# Substitutions in a nanobody against Lct26

The target was Lct26, from Actinomycetes.

Target sequence: MAPTGVTRSRLHDILATHIGLEPEVVDGATDSSLADLGVDSIGLIELQKAVSDEYDTELPDEAHAWSLDQIIDHLNSTTRKAS

Starting nanobody, numbered sequentially: QVQLQESGGGLVQAGGSLRLSCAASERISSDFTMGWFRQGPGKEREFAAAILWKNGITYYADSVKGRFTISRDNDKNTVYLQMNSLKPDDTAVYYCAARADGSFVRLRRPEVYDYWGQGTQVTVSS

Structure prediction before any mutation:
């Protein structure tokens, strides 16, 4: 399969669908973390579940303090190199 | 338990400006998101703007972006909506709203806001 990494567009869809976080909010605050945007611990757990279900990898709790770009980089690093 | 009181509404000519205020009865904590909604004649209540109290991050509906500015004054426990370049379509009752979870998740949905003011009328004449 061609590169199947996590893209910004795909993560926008996950955030909107599972968390209810609008792409315009994320794009308007590109350096803001999930915590800065007010995603709470329940929202983080929901995101972690959605990521696990889709990519079979674990988004760590530290991702709460990451920007979208950092989350993308982490997920691409882990899904490509699983194990 | 939090009570919200809007003020600053009125009649203004198209192209004019108004500043709405929303005072909270208790100190707004960092876990609050404050928002403005509006309801025009015969329309459903719609989102206009929100501010995350913790860090001042803001978000606007497309229909008001560039014309409206939401802001806060922590010392006065008050949120503002500066409305510029007003149009007749901006005529509505404007409601201040608050949610106590400090989140922009589903921020455009009135259902996530726990506290509401009584509204203040803004009328923009042509």
């Amino acid at each position: 399969m061609a590169p199947t990494g996590v893209t910004r567009s795909r993560l926008h869809d996950i955030l909107a669908t599972h968390i209810g976080l609008e792409p315009e909010v994320v794009d308007g605050a590109t350096d803001s973390s999930l915590a800065d945007l007010g995603v709470d611990s329940i929202g983080l757990i929901e995101l972690q579940k959605a990521v696990s279900d889709e990519y079979d990898t674990e988004l760590p709790d530290e991702a709460h303090a990451w920007s979208l770009d950092q989350i993308i980089d982490h997920l691409n690093s882990t899904t490509r190199k699983a194990s | 338990q939090v009570q919200l009181q809007e003020s600053g509404g009125g009649l203004v000519q198209a192209g004019g400006s108004l500043r709405l205020s929303c005072a909270a009865s208790e100190r707004i904590s960092s876990d609050f998101t404050m928002g403005w909604f509006r309801q025009g004649p015969g329309k459903e209540r719609e989102f206009a703007a929100a501010i995350l109290w913790k860090n001042g991050i803001t978000y606007y509906a497309d229909s008001v972006k560039g014309r409206f500015t939401i802001s806060r004054d922590n010392d006065k426990n008050t949120v503002y909506l500066q409305m510029n370049s007003l149009k007749p379509d901006d005529t509505a009752v404007y409601y201040c709203a608050a949610r106590a979870d400090g989140s922009f998740v589903r921020l455009r949905r009135p259902e996530v806001y726990d506290y509401w003011g009584q509204g203040t009328q803004v009328t923009v004449s042509s």

All structures and substitution effects were computed by a model, not measured.

## Trial 1: I57K, S103F, V105M

I57K, S103F and V105M were predicted to be strongly damaging. In the nanobody's CDR3, S103 had hydrogen-bonded to the backbone of target G38, and V105 had packed against target V39. Phenylalanine cannot form that bond, and both larger side chains may have crowded the loop. No reliable pose emerged.

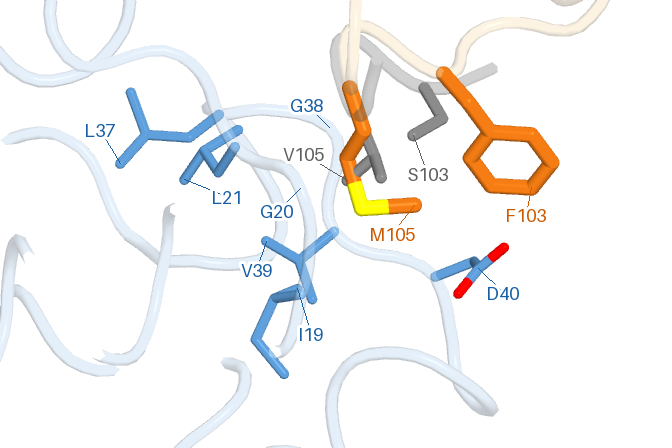
V105M and S103F near target G38 and V39, with old side chains gray, new ones orange and target residues blue. Only one of the repeated predictions is pictured each time, with dashes for its possible hydrogen bonds; a bond that most other predictions lack is treated as absent in the text.

## Trial 2: L52I, N55E, S103G

With L52I, N55E and S103G, the model found binding far less likely and gave no dependable placement. Neither CDR2 residue, L52 or N55, had held a stable contact. Possible causes were the loss of the S103 hydroxyl and a new negative charge facing an acidic target.

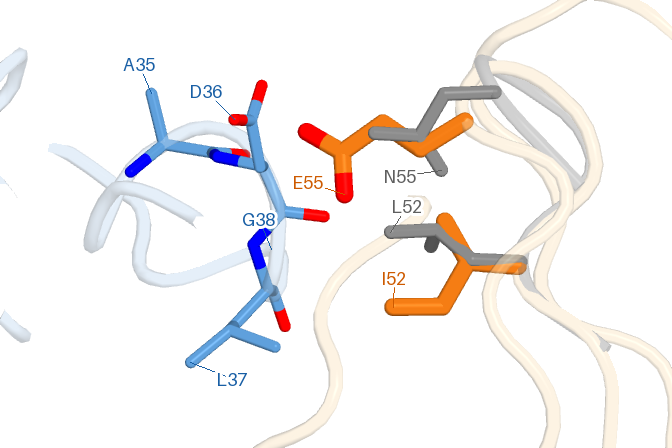
N55E and L52I, overlaid on the earlier pose, near target D36 and L37.

## Trial 3: L52Y, Y59G, F104L, R108G

L52Y, Y59G, F104L and R108G were predicted to be tolerated but brought no gain, so the starting design remained the current lead. Like phenylalanine, L104 packed against target V25 and L37 and kept a backbone hydrogen bond to the latter. Y52 added packing on target D36 and L37, perhaps offsetting the loss of Y59's packing on target E24 and R108's salt bridge to target E22.

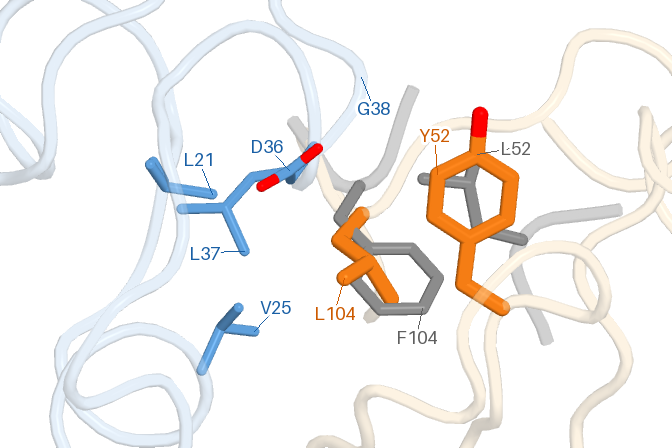
F104L and L52Y beside target V25, D36 and L37.

## Trial 4: N55D, I57K, S103N, L107W

The model rated N55D, I57K, S103N and L107W as severely damaging, and the pose was uncertain. Of the replaced residues, only S103 had made a firm contact, which asparagine may have been too large to preserve. L107 had merely grazed target V25.

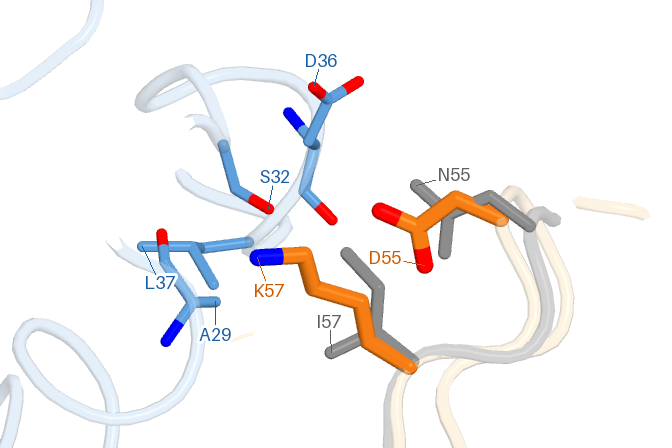
I57K and N55D, overlaid on the earlier pose, near target S32, D36 and L37.

## Trial 5: Y59S, S103T, F104R

Y59S, S103T and F104R made binding much less likely, by the model, leaving no credible pose. Threonine retained a hydroxyl, but arginine put a charge where F104 had packed against the hydrophobic target residues V25 and L37, a plausible mismatch.

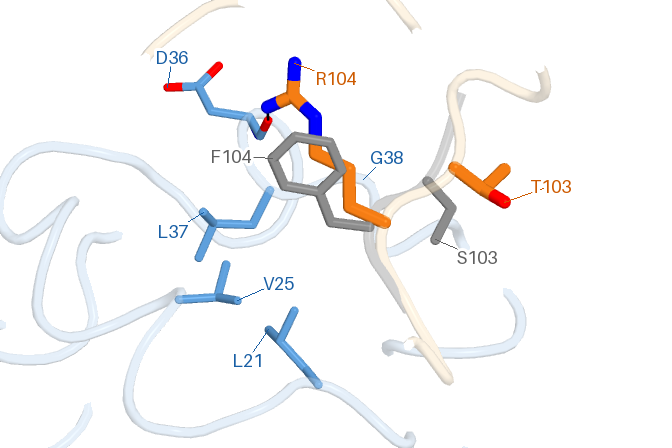
F104R and S103T near target V25, L37 and G38.

## Trial 6: I57L, Y59G, R108Q

I57L, Y59G and R108Q were predicted to do heavy damage, and the nanobody could not be placed reliably. As in trial 3, the side chains contacting target E24 and E22 were removed, but here no Y52 was present to compensate, which may explain the difference.

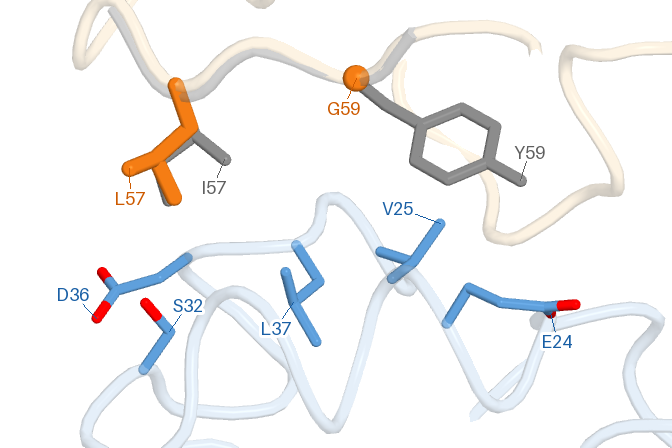
I57L and Y59G, overlaid on the earlier pose, near target E24, D36 and L37.

## Trial 7: Y59G, R106Y, L107P

Y59G, R106Y and L107P were predicted to be highly advantageous, and the variant became the current lead. R106 had hydrogen-bonded to the backbone of target I19 and G20. Y106 packed against both and kept the backbone bond to target G20, suggesting that this surface suited an aromatic ring. G59 and P107 touched the target only lightly.

The pose also shifted: framework F47 took over from F104 in packing on target V25, and T58 hydrogen-bonded to target D27. Glycine may have allowed a closer approach and proline may have stiffened CDR3, but no effect was isolated.

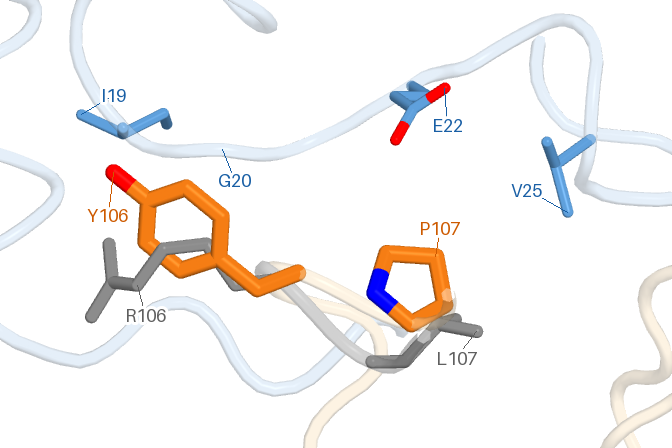
R106Y and L107P beside target I19, G20 and V25.

## Trial 8: N55A, Y106H, P107I, R108K

By the model, N55A, Y106H, P107I and R108K left the nanobody far less likely to bind. A55 lost the hydrogen bond from N55 to the backbone of target D36, and H106 lost tyrosine's packing on target I19 and G20. I107 packed on target V25, while K108 moved the salt bridge from target E22 to E24. The altered pose broke F47's packing and brought nanobody D62 near the like-charged target E24, probably adding to the cost.

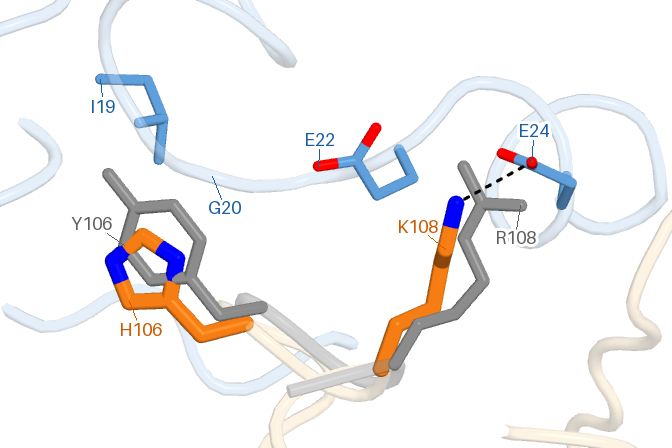
Y106H and R108K near target I19, G20, E22 and E24.

## Trial 9: F32Y, L52I, K54R, F104L

The combination of F32Y, L52I, K54R and F104L was predicted to be advantageous and became the current lead. K54 had hydrogen-bonded to the backbone of target A35; R54, with its broader guanidinium group, also reached that of target D36, a possible source of the gain. I52 preserved packing on target L37, and L104 on target V26. Y32, in CDR1, made no lasting contact.

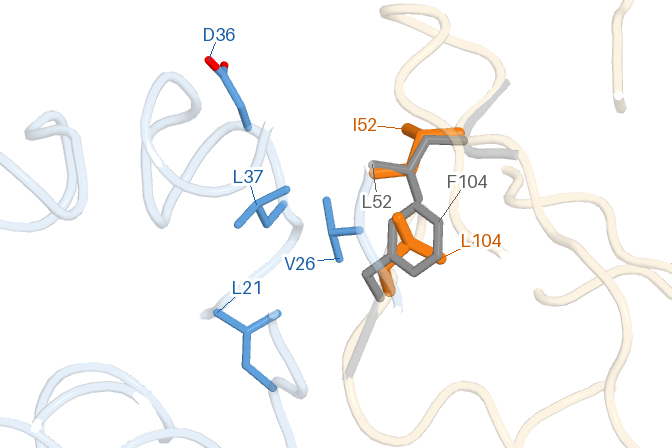
F104L and L52I beside target V26 and L37.

## Trial 10: R54K, G59Y, V105L

R54K, G59Y and V105L proved very damaging in the prediction, with no trustworthy pose. Lysine probably gave up arginine's added bonding. Tyrosine may no longer have fitted where G59 lay close to target V25, V26 and D27, and leucine may have overfilled V105's site against target G20 and V39.

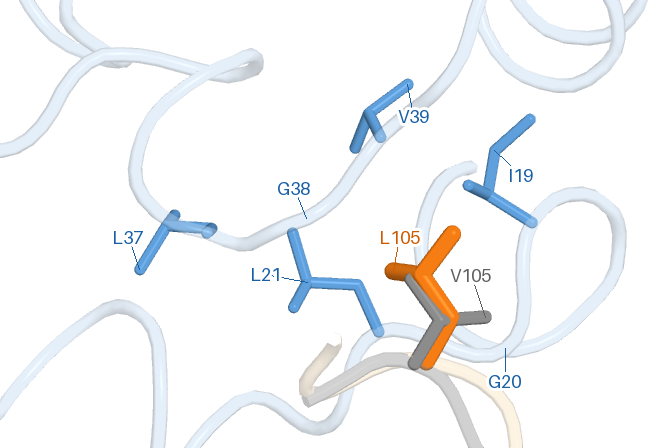
V105L near target G20 and V39.

## Trial 11: I52T, N55I, L104E, R108N

After I52T, N55I, L104E and R108N, predicted binding was much less likely and the pose unresolved. Polar side chains replaced those packed against target L37 and V26. The residues that had supplied a hydrogen bond to target D36 and the salt bridge to target E22 were also gone, so several losses may have combined.

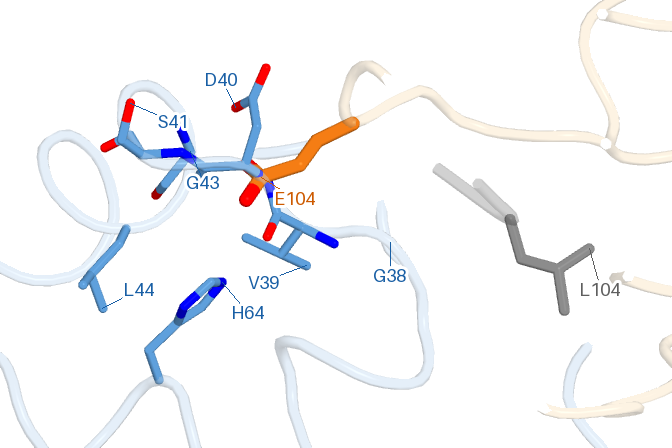
L104E, overlaid on the earlier pose, near target G38, V39 and D40.

## Trial 12: I57E, T58L, R108L

The model judged I57E, T58L and R108L highly damaging and did not settle on a pose. I57 had packed against target D36 and L37, where glutamate would probably be repelled. Leucines could provide neither T58's side-chain hydrogen bond to target D27 nor R108's salt bridge.

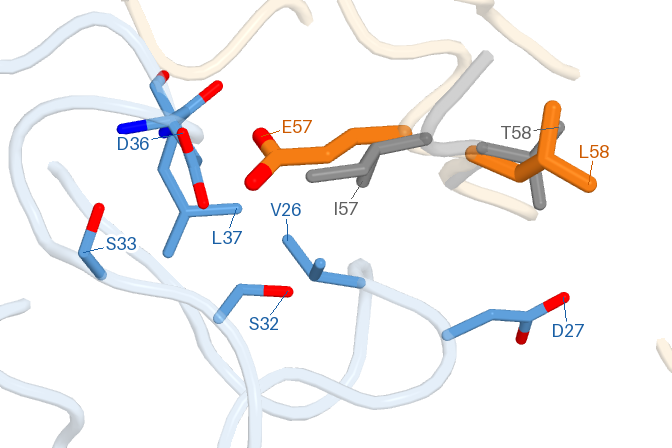
I57E and T58L, overlaid on the earlier pose, near target D27, D36 and L37.

## Trial 13: S30D, L104M, P110L

S30D, L104M and P110L made binding more likely, by the model, and were carried forward in the current lead. M104 kept leucine's packing on target V26 and backbone bond to target L37, while D30 and L110 had no stable contacts. Target D27 lost its contacts with nanobody T58 and Y60 but gained packing and a salt bridge with framework K65. That exchange may have helped; the substituted residues' own contacts did not explain the gain.

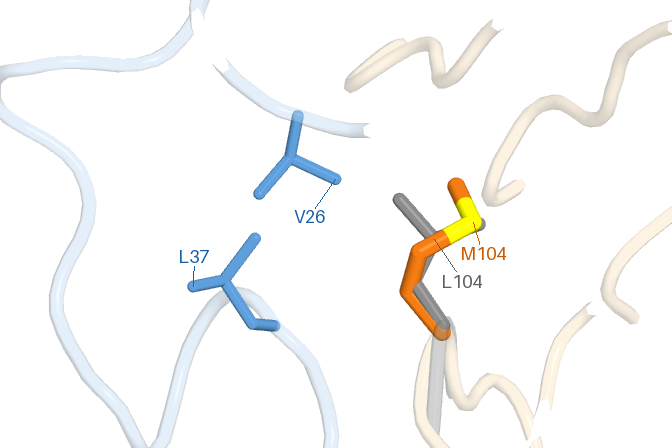
L104M beside target V26 and L37.

## Trial 14: R54Y, N55L, V105N

A large predicted loss followed R54Y, N55L and V105N. Y54 lost the hydrogen bonds to target A35 and D36, and L55 only packed against the latter. Polar N105 made glancing contacts where valine had packed on target L21 and V39. The pose moved and S103's bond to target G38 disappeared, suggesting that these residues had helped to position both loops.

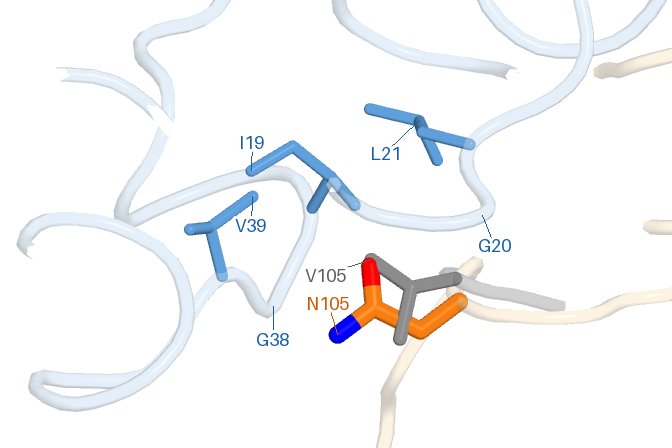
V105N near target L21, G38 and V39.

## Trial 15: R54K, G102P, Y106H, R108H

R54K, G102P, Y106H and R108H were predicted to be markedly damaging. K54 held no stable contact, H106 packed on target G20 but no longer on I19, and H108 lost the salt bridge to target E22. P102, like glycine, only brushed target G38. K65's salt bridge also broke, so the damage was probably distributed.

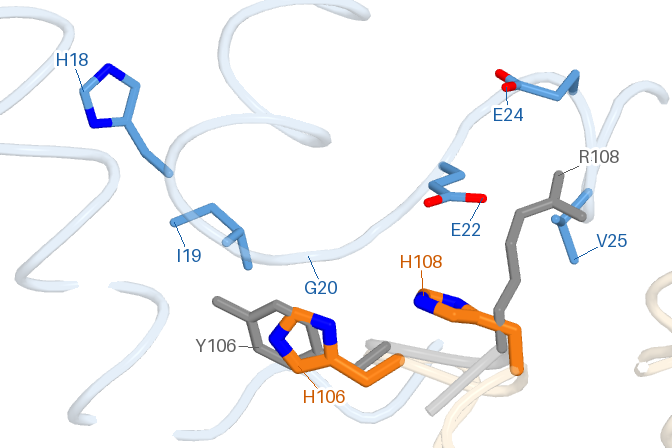
Y106H and R108H near target I19, G20 and E22.

## Trial 16: I57Q, S103G, V105T

The variant with I57Q, S103G and V105T was far less likely to bind, by the model, and lacked a reliable pose. Glutamine and threonine brought polar groups to sites that had packed on target L37 and V39, respectively, and glycine removed the hydroxyl bonded to target G38. Any of these could have contributed.

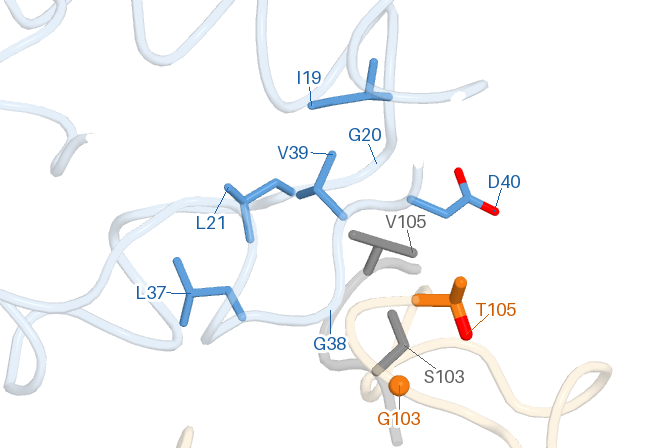
V105T and S103G, overlaid on the earlier pose, near target L21, G38 and V39.

## Trial 17: S103G, V105P, Y106M

For S103G, V105P and Y106M, the model predicted severe damage and no dependable pose. Besides the loss of the serine hydroxyl and the ring against target I19 and G20, proline may have distorted the stretch of CDR3 that bonded to the target backbone.

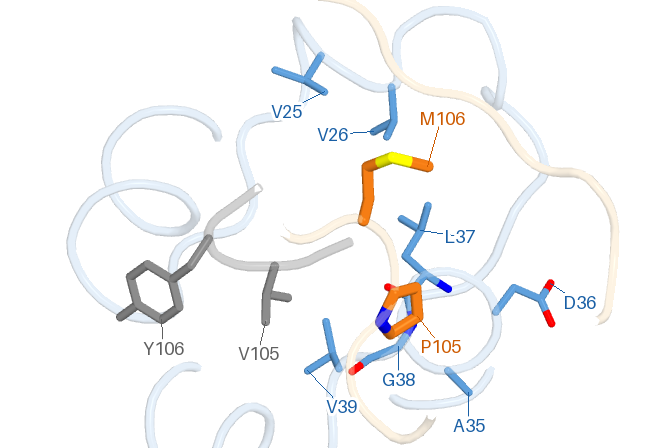
V105P and Y106M, overlaid on the earlier pose, near target L37, G38 and V39.

## Final design and target preferences

The best design came from trial 13 and carried S30D, F32Y, L52I, K54R, Y59G, F104M, R106Y, L107P and P110L. It had a confidently modelled interface and was predicted to be far more likely to bind than the starting nanobody.

Final sequence: QVQLQESGGGLVQAGGSLRLSCAASERISDDYTMGWFRQGPGKEREFAAAIIWRNGITGYADSVKGRFTISRDNDKNTVYLQMNSLKPDDTAVYYCAARADGSMVYPRRLEVYDYWGQGTQVTVSS

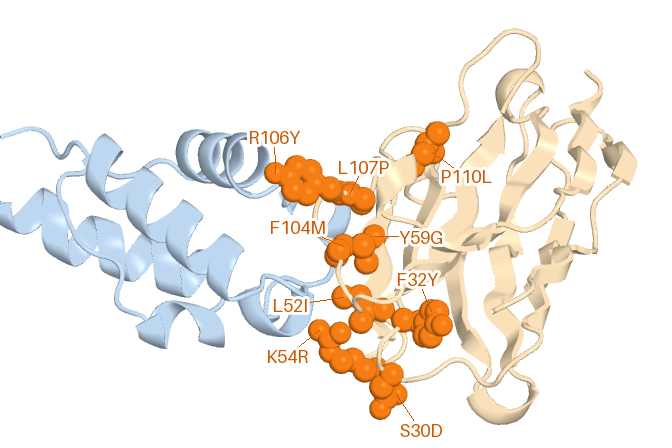
The final complex, with the target pale blue, the nanobody pale orange and side chains differing from the start as orange spheres.

Because substitutions always came in groups, preferences at single positions remained inferences. In CDR3, the predictions favored serine at 103 against target G38; every variant replacing it fared far worse. They favored a hydrophobic residue at 104 (phenylalanine, leucine or methionine) against target V26, valine at 105 against target L21 and V39, tyrosine at 106 over target I19 and G20, and proline at 107 beside target V25. R108 paired with target E22, although its loss was tolerated once.

In CDR2, the predictions favored isoleucines at 52 and 57 against target L37, R54 and N55 bonding to the target backbone at A35 and D36, and glycine at 59 in the shifted pose. Framework F47 and Y60 engaged target V25, and K65 paired with target D27.

The model disfavored variants with polar or charged residues at 57, 104 or 105, larger side chains at 103 or 105, histidine at 106, or acidic residues in CDR2 near target D36.